Engineer: The target is a cupin domain-containing protein from Gammaproteobacteria.

Target sequence: MDIRKAQITDEFVVLDGQQRASRVAVNEGMYAALDRDFNQFRQCSLVAQYEFSGPWNSWEIHPAGDETVILLSGSATFTLLTGDGQQQVALATAGDYVLIPQGIWHTATTSEATRLLFITPGENTRHHQGAEPPAL

Starting minibinder: MKKYLFIFDDGSKVNVTIYDNGSVEAISDDYVVRRARKKGKVYLYALPPDKGIKGDWYVITIDGDNITVKKIEAQ

This is the structural model for those sequences.
């Protein structure tokens, strides 16, 4: 692996099950490269930066591990489905973060253009469209 | 602000709003949309919720006034 400076907006990072890191270029073919090169993402995490303007309008679940979400700019409120119902976590200051436990359905809203950094165990991630949470 | 409705061959849709300050909003009932920005270009990855990248999905690329759509078919 070449030792050089990189920008997260140019290249995402895959962390594999042996603690090795690979760069993946952000471009039209990025998700095809992820699918092709990382063994169905088994034991892998993606370090990615995404931009948000408005609500997610979807829920996600990551059954393979815990997710870290770090606020880089803007603001976000996460809603998590816990055993006791819904819990909300607001990220308001750059550097604020939330740990989303393995197997917890979650969604978010943002009140402005927002940049979030994700460290996501992507194996078998599932989605549920819409503002309403998935049925149990 | 400018609004776009992308309608694909199967009738599925992605709604895109581009604001005057350069912000991009993308909403779909049919796809999970991920938004990445690289040096002024915006990549909107429209992924089917059930199959993700194993299904048919789209990338919408916004580069100033130039907007392109590319379909990635399942293998």
């Amino acid at each position: 692996m070449d030792i050089r400076k990189a920008q997260i907006t140019d290249e995402f990072v895959v962390l594999d099950g042996q603690q090795r890191a690979s760069r993946v270029a952000v471009n039209e073919g990025m998700y095809a490269a992820l699918d092709r090169d990382f063994n169905q993402f088994r034991q892998c995490s993606l370090v990615a930066q995404y931009e948000f303007s408005g609500p997610w309008n979807s829920w996600e679940i990551h059954p393979a591990g815990d997710e870290t979400v770090i606020l880089l700019s803007g603001s976000a409120t996460f809603t998590l489905l816990t055993g006791d119902g819904q819990q909300q976590v607001a990220l308001a200051t750059a550097g604020d973060y939330v740990l989303i436990p393995q197997g917890i359905w979650h969604t978010a809203t943002t009140s402005e253009a927002t940049r979030l950094l994700f460290i996501t165990p992507g194996e078998n991630t599932r989605h549920h469209q819409g503002a309403e949470p998935p049925a149990l | 602000m400018k609004k776009y409705l992308f309608i694909f061959d199967d009738g599925s849709k992605v709604n895109v709003t581009i604001y005057d300050n350069g912000s991009v909003e993308a909403i779909s009932d049919d796809y999970v949309v991920r938004r990445a920005r690289k040096k002024g270009k915006v990549y909107l990855y429209a992924l089917p919720p059930d199959k993700g990248i194993k299904g048919d999905w789209y990338v919408i690329t916004i580069d100033g006034d130039n907007i392109t759509v590319k379909k990635i078919e399942a293998q």

Analyst: All structures and binding outcomes here are predictions from modeled complexes, not measurements.

Engineer: What does E25M/R35V/Y45R do to the starting binder?

Analyst: Predicted binding is greatly reduced, so the start remains the running best. Binder Y45 had rested against target M30 and Y31 and hydrogen-bonded to the N27 backbone, while binder R35 paired with the backbone of target E51. The variant cannot be placed reliably. Replacing an aromatic ring with a charge beside nonpolar residues is a plausible cause, but no mutation is isolated.

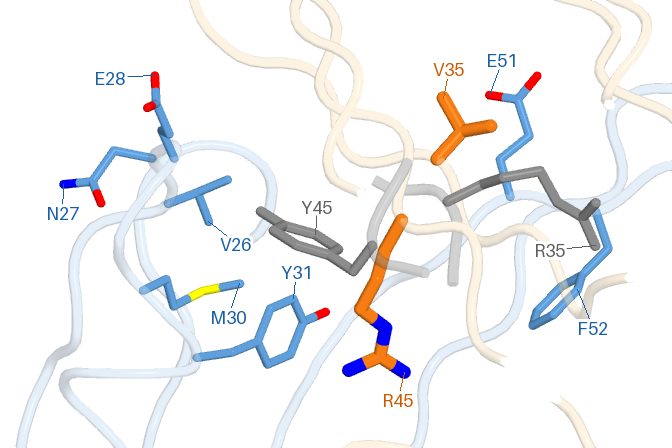
Y45R and R35V near target V26 to E28, M30, Y31, E51 and F52, with old side chains gray, new ones orange and target residues blue. Each close-up shows one of several predicted models, with close polar atoms joined by dashes; the description keeps to bonds found in a majority of the models.

Engineer: And Y31K/R34H/K39M in the binder?

Analyst: It is expected to hurt, and is dropped. The new contacts are uncertain. Binder R34 had leaned on target Y50 and formed a salt bridge with E60, which a shorter, mostly neutral histidine probably cannot keep. The other mutations may contribute too.

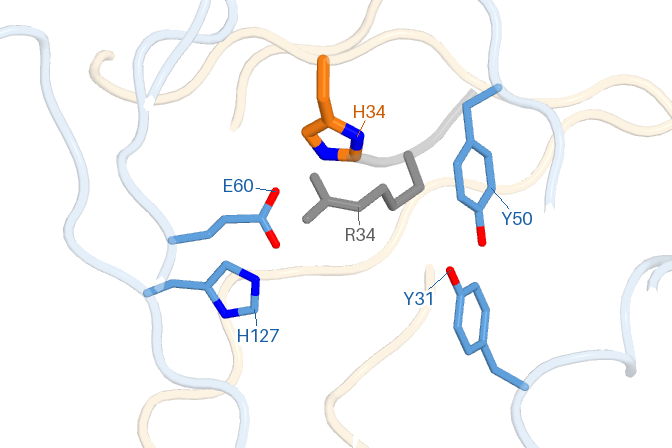
R34H, overlaid on the earlier design's pose, with target Y31, Y50, E60 and H127.

Engineer: How does K39L/Y43F/P49Y fare?

Analyst: Predicted binding is about unchanged, and the start stays. Binder F43 keeps the tyrosine's contacts with target V26, N27 and E28, suggesting the hydroxyl is dispensable. Binder Y49 reaches more of the target around H127, while hydrogen bonding to target Q129 shifts from binder S28 and Y31 to D29.

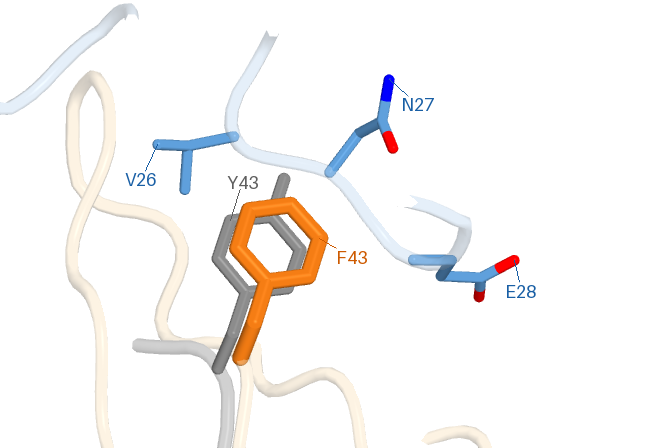
Y43F beside target V26, N27 and E28.

Engineer: What about W57Y, in the binder's sixth strand?

Analyst: It is computed to be strongly favorable and becomes the running best. Tryptophan lay against Y31 and A32 of a target helix. Tyrosine preserves that packing and adds hydrogen bonds to the target backbone at E28, Y31 and A32, so a smaller ring tipped with a hydroxyl seems to fit better. Elsewhere, binder S28 and D29 gain hydrogen bonds to target N57, while binder K54 loses its salt bridge to target D35.

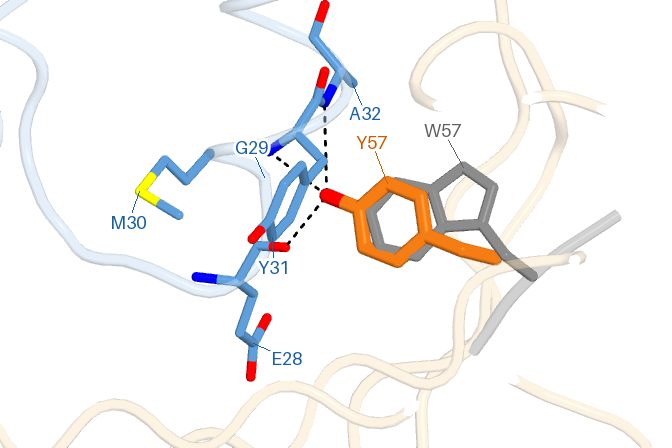
W57Y with target residues E28 through A32.

Engineer: With Y57 in place, what does E25K do?

Analyst: It is expected to make little difference and is not kept. The glutamate in the third strand sat against target S53, which lysine only grazes. Even reversing the charge seems unimportant here.

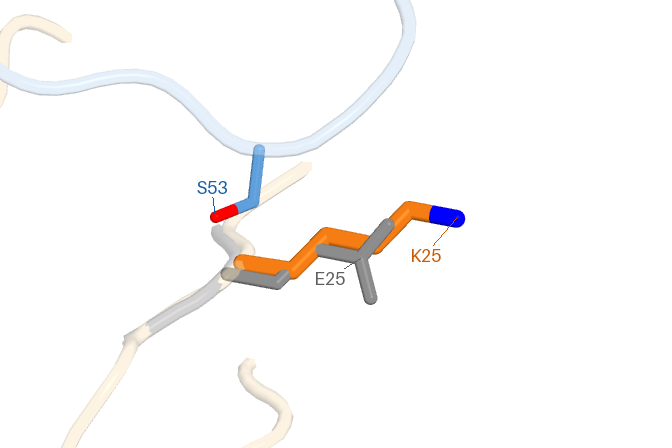
E25K next to target S53.

Engineer: And K38R, in the fourth strand?

Analyst: Predicted binding is essentially unchanged, so K38 stays. Both side chains lie against target D10 and V26 and hydrogen-bond to the V26 backbone. Arginine adds a salt bridge with D10, without evident benefit.

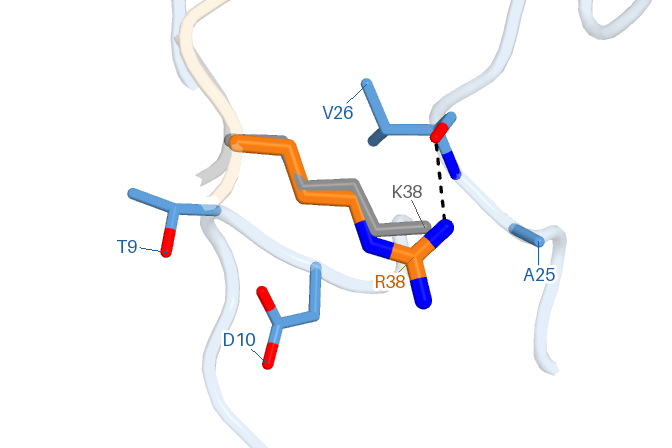
K38R among target T9, D10, A25 and V26.

Engineer: What happens next door with R37Q?

Analyst: That mutation is computed to be unfavorable and is discarded. Arginine packed against target E51 and formed a salt bridge with it, whereas neutral glutamine hardly reaches it. Binder R35 also loses its side-chain hydrogen bond to the E51 backbone. The charge pairing likely matters.

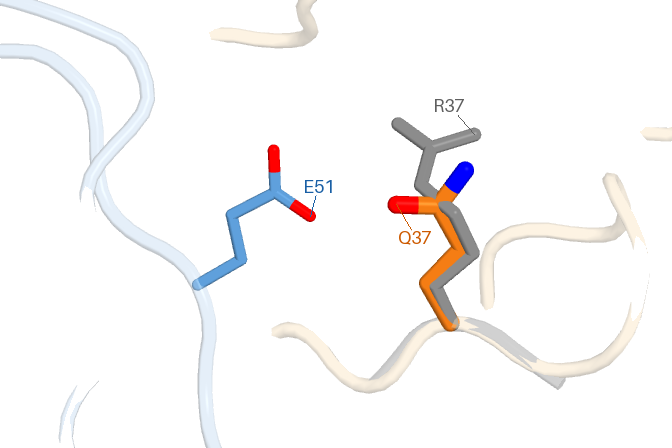
R37Q facing target E51.

Engineer: How about I27S, in the third strand?

Analyst: It is computed to be roughly neutral and is not adopted. Isoleucine touched target N57, while serine makes no lasting contact. Binder K39 gains a salt bridge with target D10, so the lost packing may be either minor or offset.

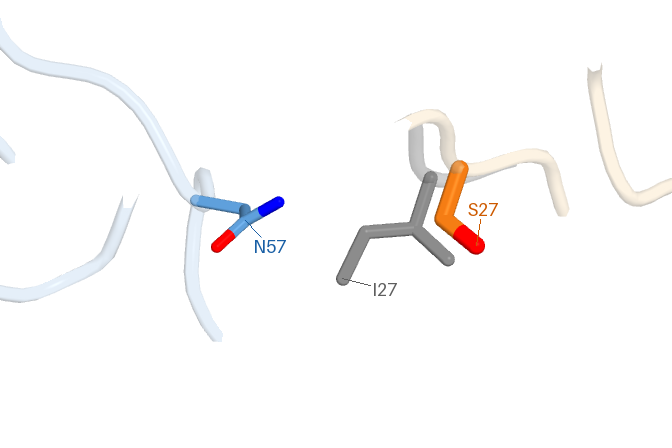
I27S near target N57.

Engineer: What comes of D29N/Y57P/T68H?

Analyst: Predicted binding is reduced, and the running best stands. Proline at binder position 57 gives up the hydrogen bonds and nearly all the packing at the target helix, and generally suits strands poorly. Binder N29 loses the hydrogen bond to target N57, though binder H68 gains one to target E28. Proline is the likeliest culprit, but the trial does not separate them.

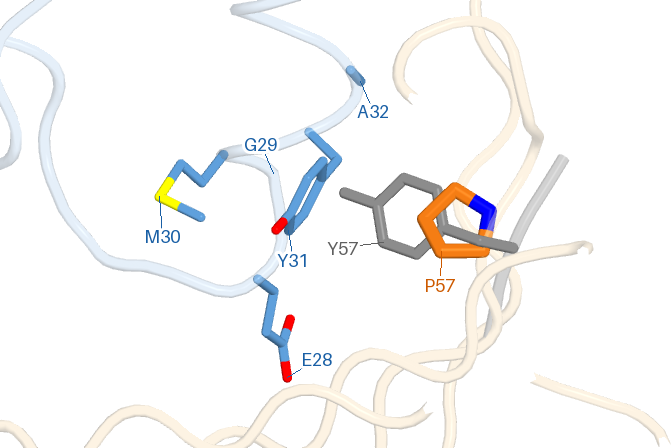
Y57P with target residues E28 through A32.

Engineer: And Y31F, in a binder loop?

Analyst: No real change in binding is expected, so tyrosine stays. This residue hydrogen-bonds to target Q129 through its backbone, which phenylalanine does as well.

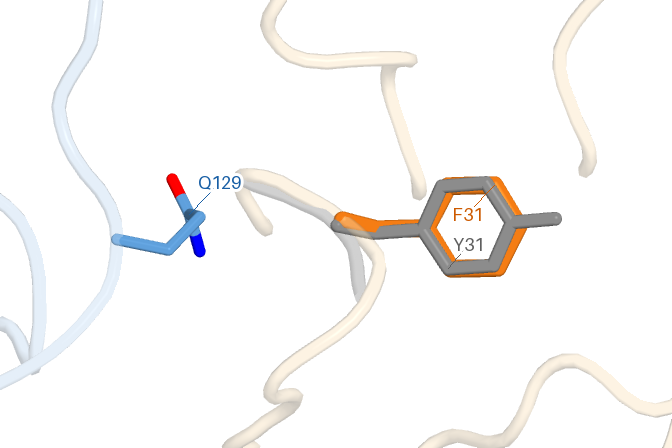
Binder Y31F beside target Q129.

Engineer: What does E25H/A36V/T61Q do?

Analyst: It is expected to help, and all three mutations join the running best. Binder A36 touched only target Y50, while valine, well suited to strands, also reaches T9 and V26. Binder H25 adds a hydrogen bond to target E112, and binder Q61 keeps the one threonine made to target E28. Fuller nonpolar packing may explain the gain, but the credit belongs to the set.

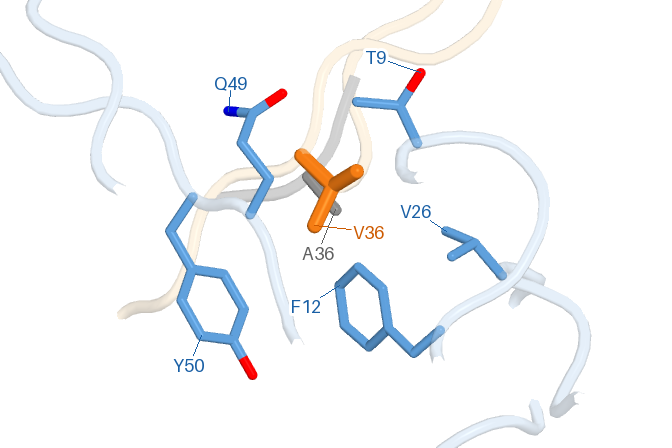
A36V among target T9, F12, V26, Q49 and Y50.

Engineer: On that design, what about N21D?

Analyst: Predicted binding stays about level, and the mutation is left out. Neither residue at this loop position is in consistent contact with the target.

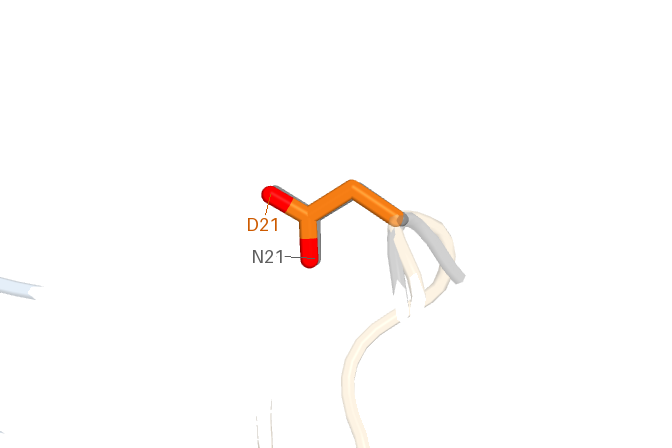
N21D, with no target residue close enough to draw.

Engineer: And S23K, in the third strand?

Analyst: It is computed to be about neutral, so serine remains. Its hydrogen bond to target E112 disappears, and lysine merely brushes that glutamate. Nearby opposite charges do not guarantee a salt bridge.

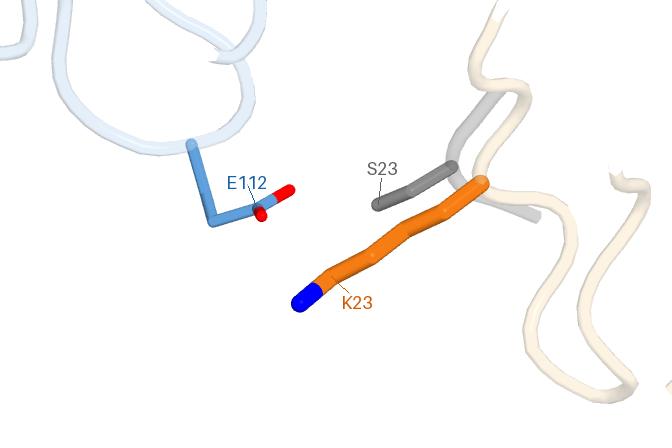
S23K near target E112.

Engineer: How does I53V compare?

Analyst: It is expected neither to help nor to hurt, and is not kept. In this binder loop, the shorter valine loses target L34 but still covers Y31 and D35, which appears sufficient.

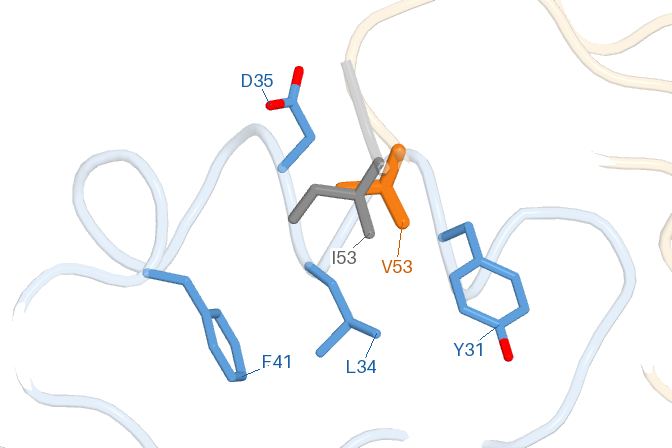
I53V with target Y31, L34, D35 and F41.

Engineer: What about K39N?

Analyst: Predicted binding is much the same, so lysine stays. In this comparison both loop residues only skim target D10, suggesting a peripheral position.

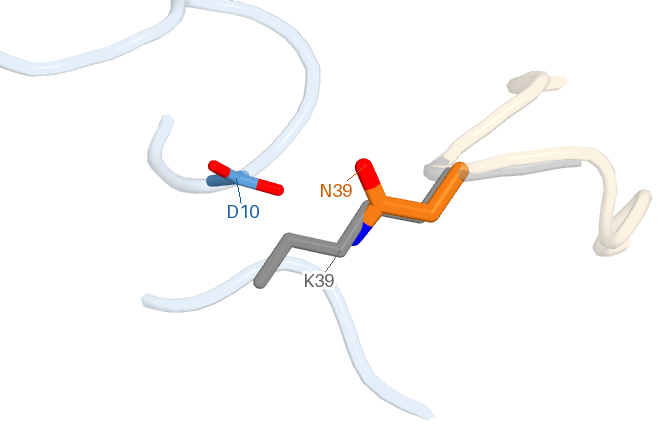
K39N beside target D10.

Engineer: And Y45W, in the fifth strand?

Analyst: The swap is computed to be roughly neutral, and Y45 is retained. Tryptophan preserves the packing against target M30 and Y31 and the hydrogen bond to the N27 backbone. It also reaches target V26, as binder K38 loses its packing there. Either aromatic hydrogen-bond donor seems to serve.

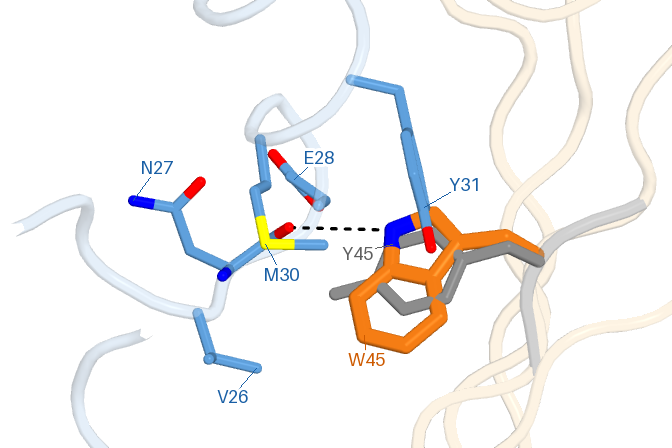
Y45W with target V26, N27, E28, M30 and Y31.

Engineer: What does R35Q do in the fourth strand?

Analyst: Predicted binding is improved, making this the running best. Glutamine keeps the backbone pairing with target E51 and packs against that residue, replacing arginine's side-chain hydrogen bond. Binder V24 gains a backbone hydrogen bond to target S53, and binder Y19 and S23 settle against target E112 as binder H25 lets go. The smaller side chain may let the neighboring strands sit closer.

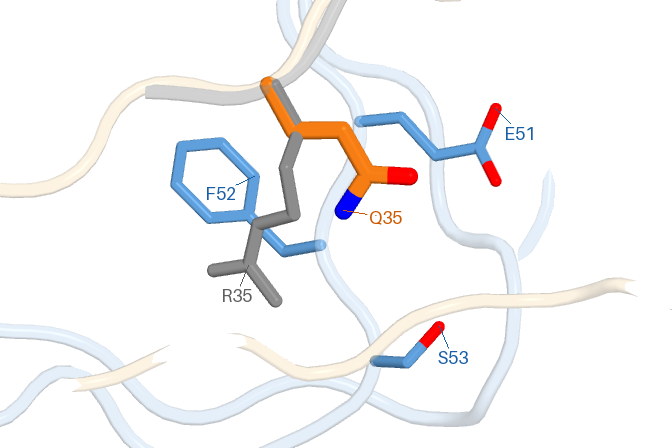
R35Q alongside target E51, F52 and S53.

Engineer: How does H25N/D29L/Y45S fare?

Analyst: It is computed to be strongly unfavorable and is dropped. No dependable binding arrangement emerges. Binder H25 had covered target S53 to P55, and binder D29 had hydrogen-bonded to target N57. Serine at binder position 45 is probably too small to replace the ring against target M30 and Y31. That echoes the trial containing Y45R, though both include other mutations.

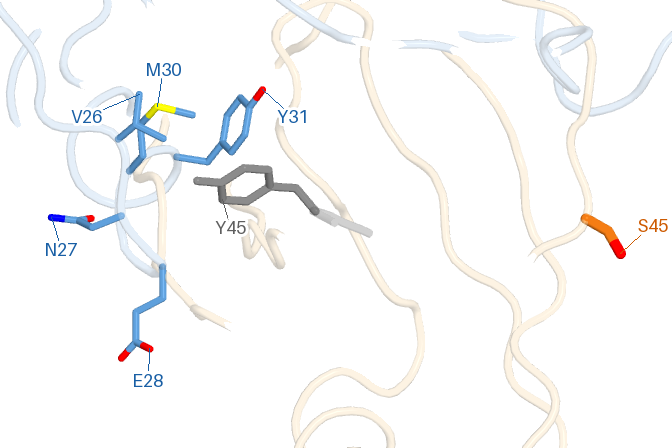
Y45S, overlaid on the earlier design's pose, with target V26, N27, E28, M30 and Y31.

Engineer: And K38Y?

Analyst: It is expected to hurt, so K38 stays. Tyrosine still lies against target D10 and V26 but loses the hydrogen bond to the V26 backbone, and binder K39 loses its salt bridge to target D10. Since arginine is tolerated, the site seems to prefer a flexible, positively charged donor.

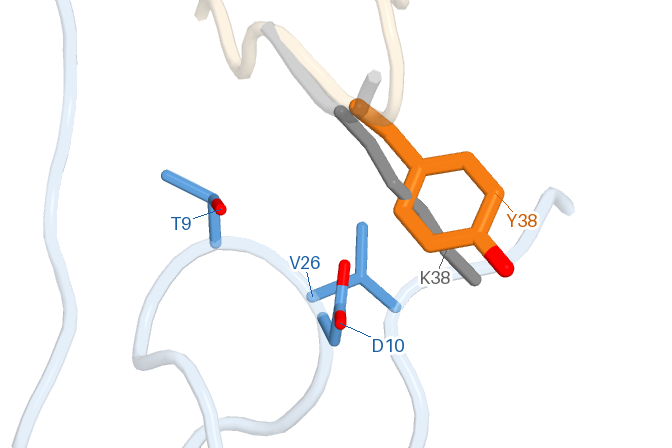
K38Y near target T9, D10 and V26.

Engineer: Which design is best overall?

Analyst: The one carrying E25H/R35Q/A36V/W57Y/T61Q, with a confidently modeled interface and predicted binding greatly improved over the start.

Its sequence: MKKYLFIFDDGSKVNVTIYDNGSVHAISDDYVVRQVRKKGKVYLYALPPDKGIKGDYYVIQIDGDNITVKKIEAQ

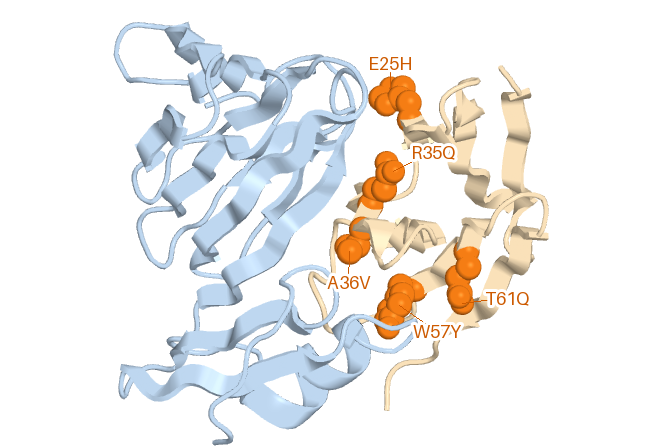
The final complex, with the target pale blue, the binder pale orange and side chains that differ from the start as orange spheres.

Engineer: What does this target want from a binder?

Analyst: The predictions favor aromatic hydrogen-bond donors against the target's N27 to A32 stretch: tyrosine over tryptophan at binder position 57, and either at 45. Along the binder's fourth strand, they favor glutamine at 35 pairing with target E51, arginine at 37 for that glutamate's charge, and lysine or arginine at 38 beside target D10 and V26. Binder R34 facing target E60 and binder V36 against target Y50 also look useful, though that evidence comes from combined mutations.

Binder positions 21, 23, 25, 27, 31, 39 and 53 tolerate the single substitutions tried. The predictions argue against removing the positive charge at 37 or 38 and, less directly, against losing the aromatic ring at 45 or 57.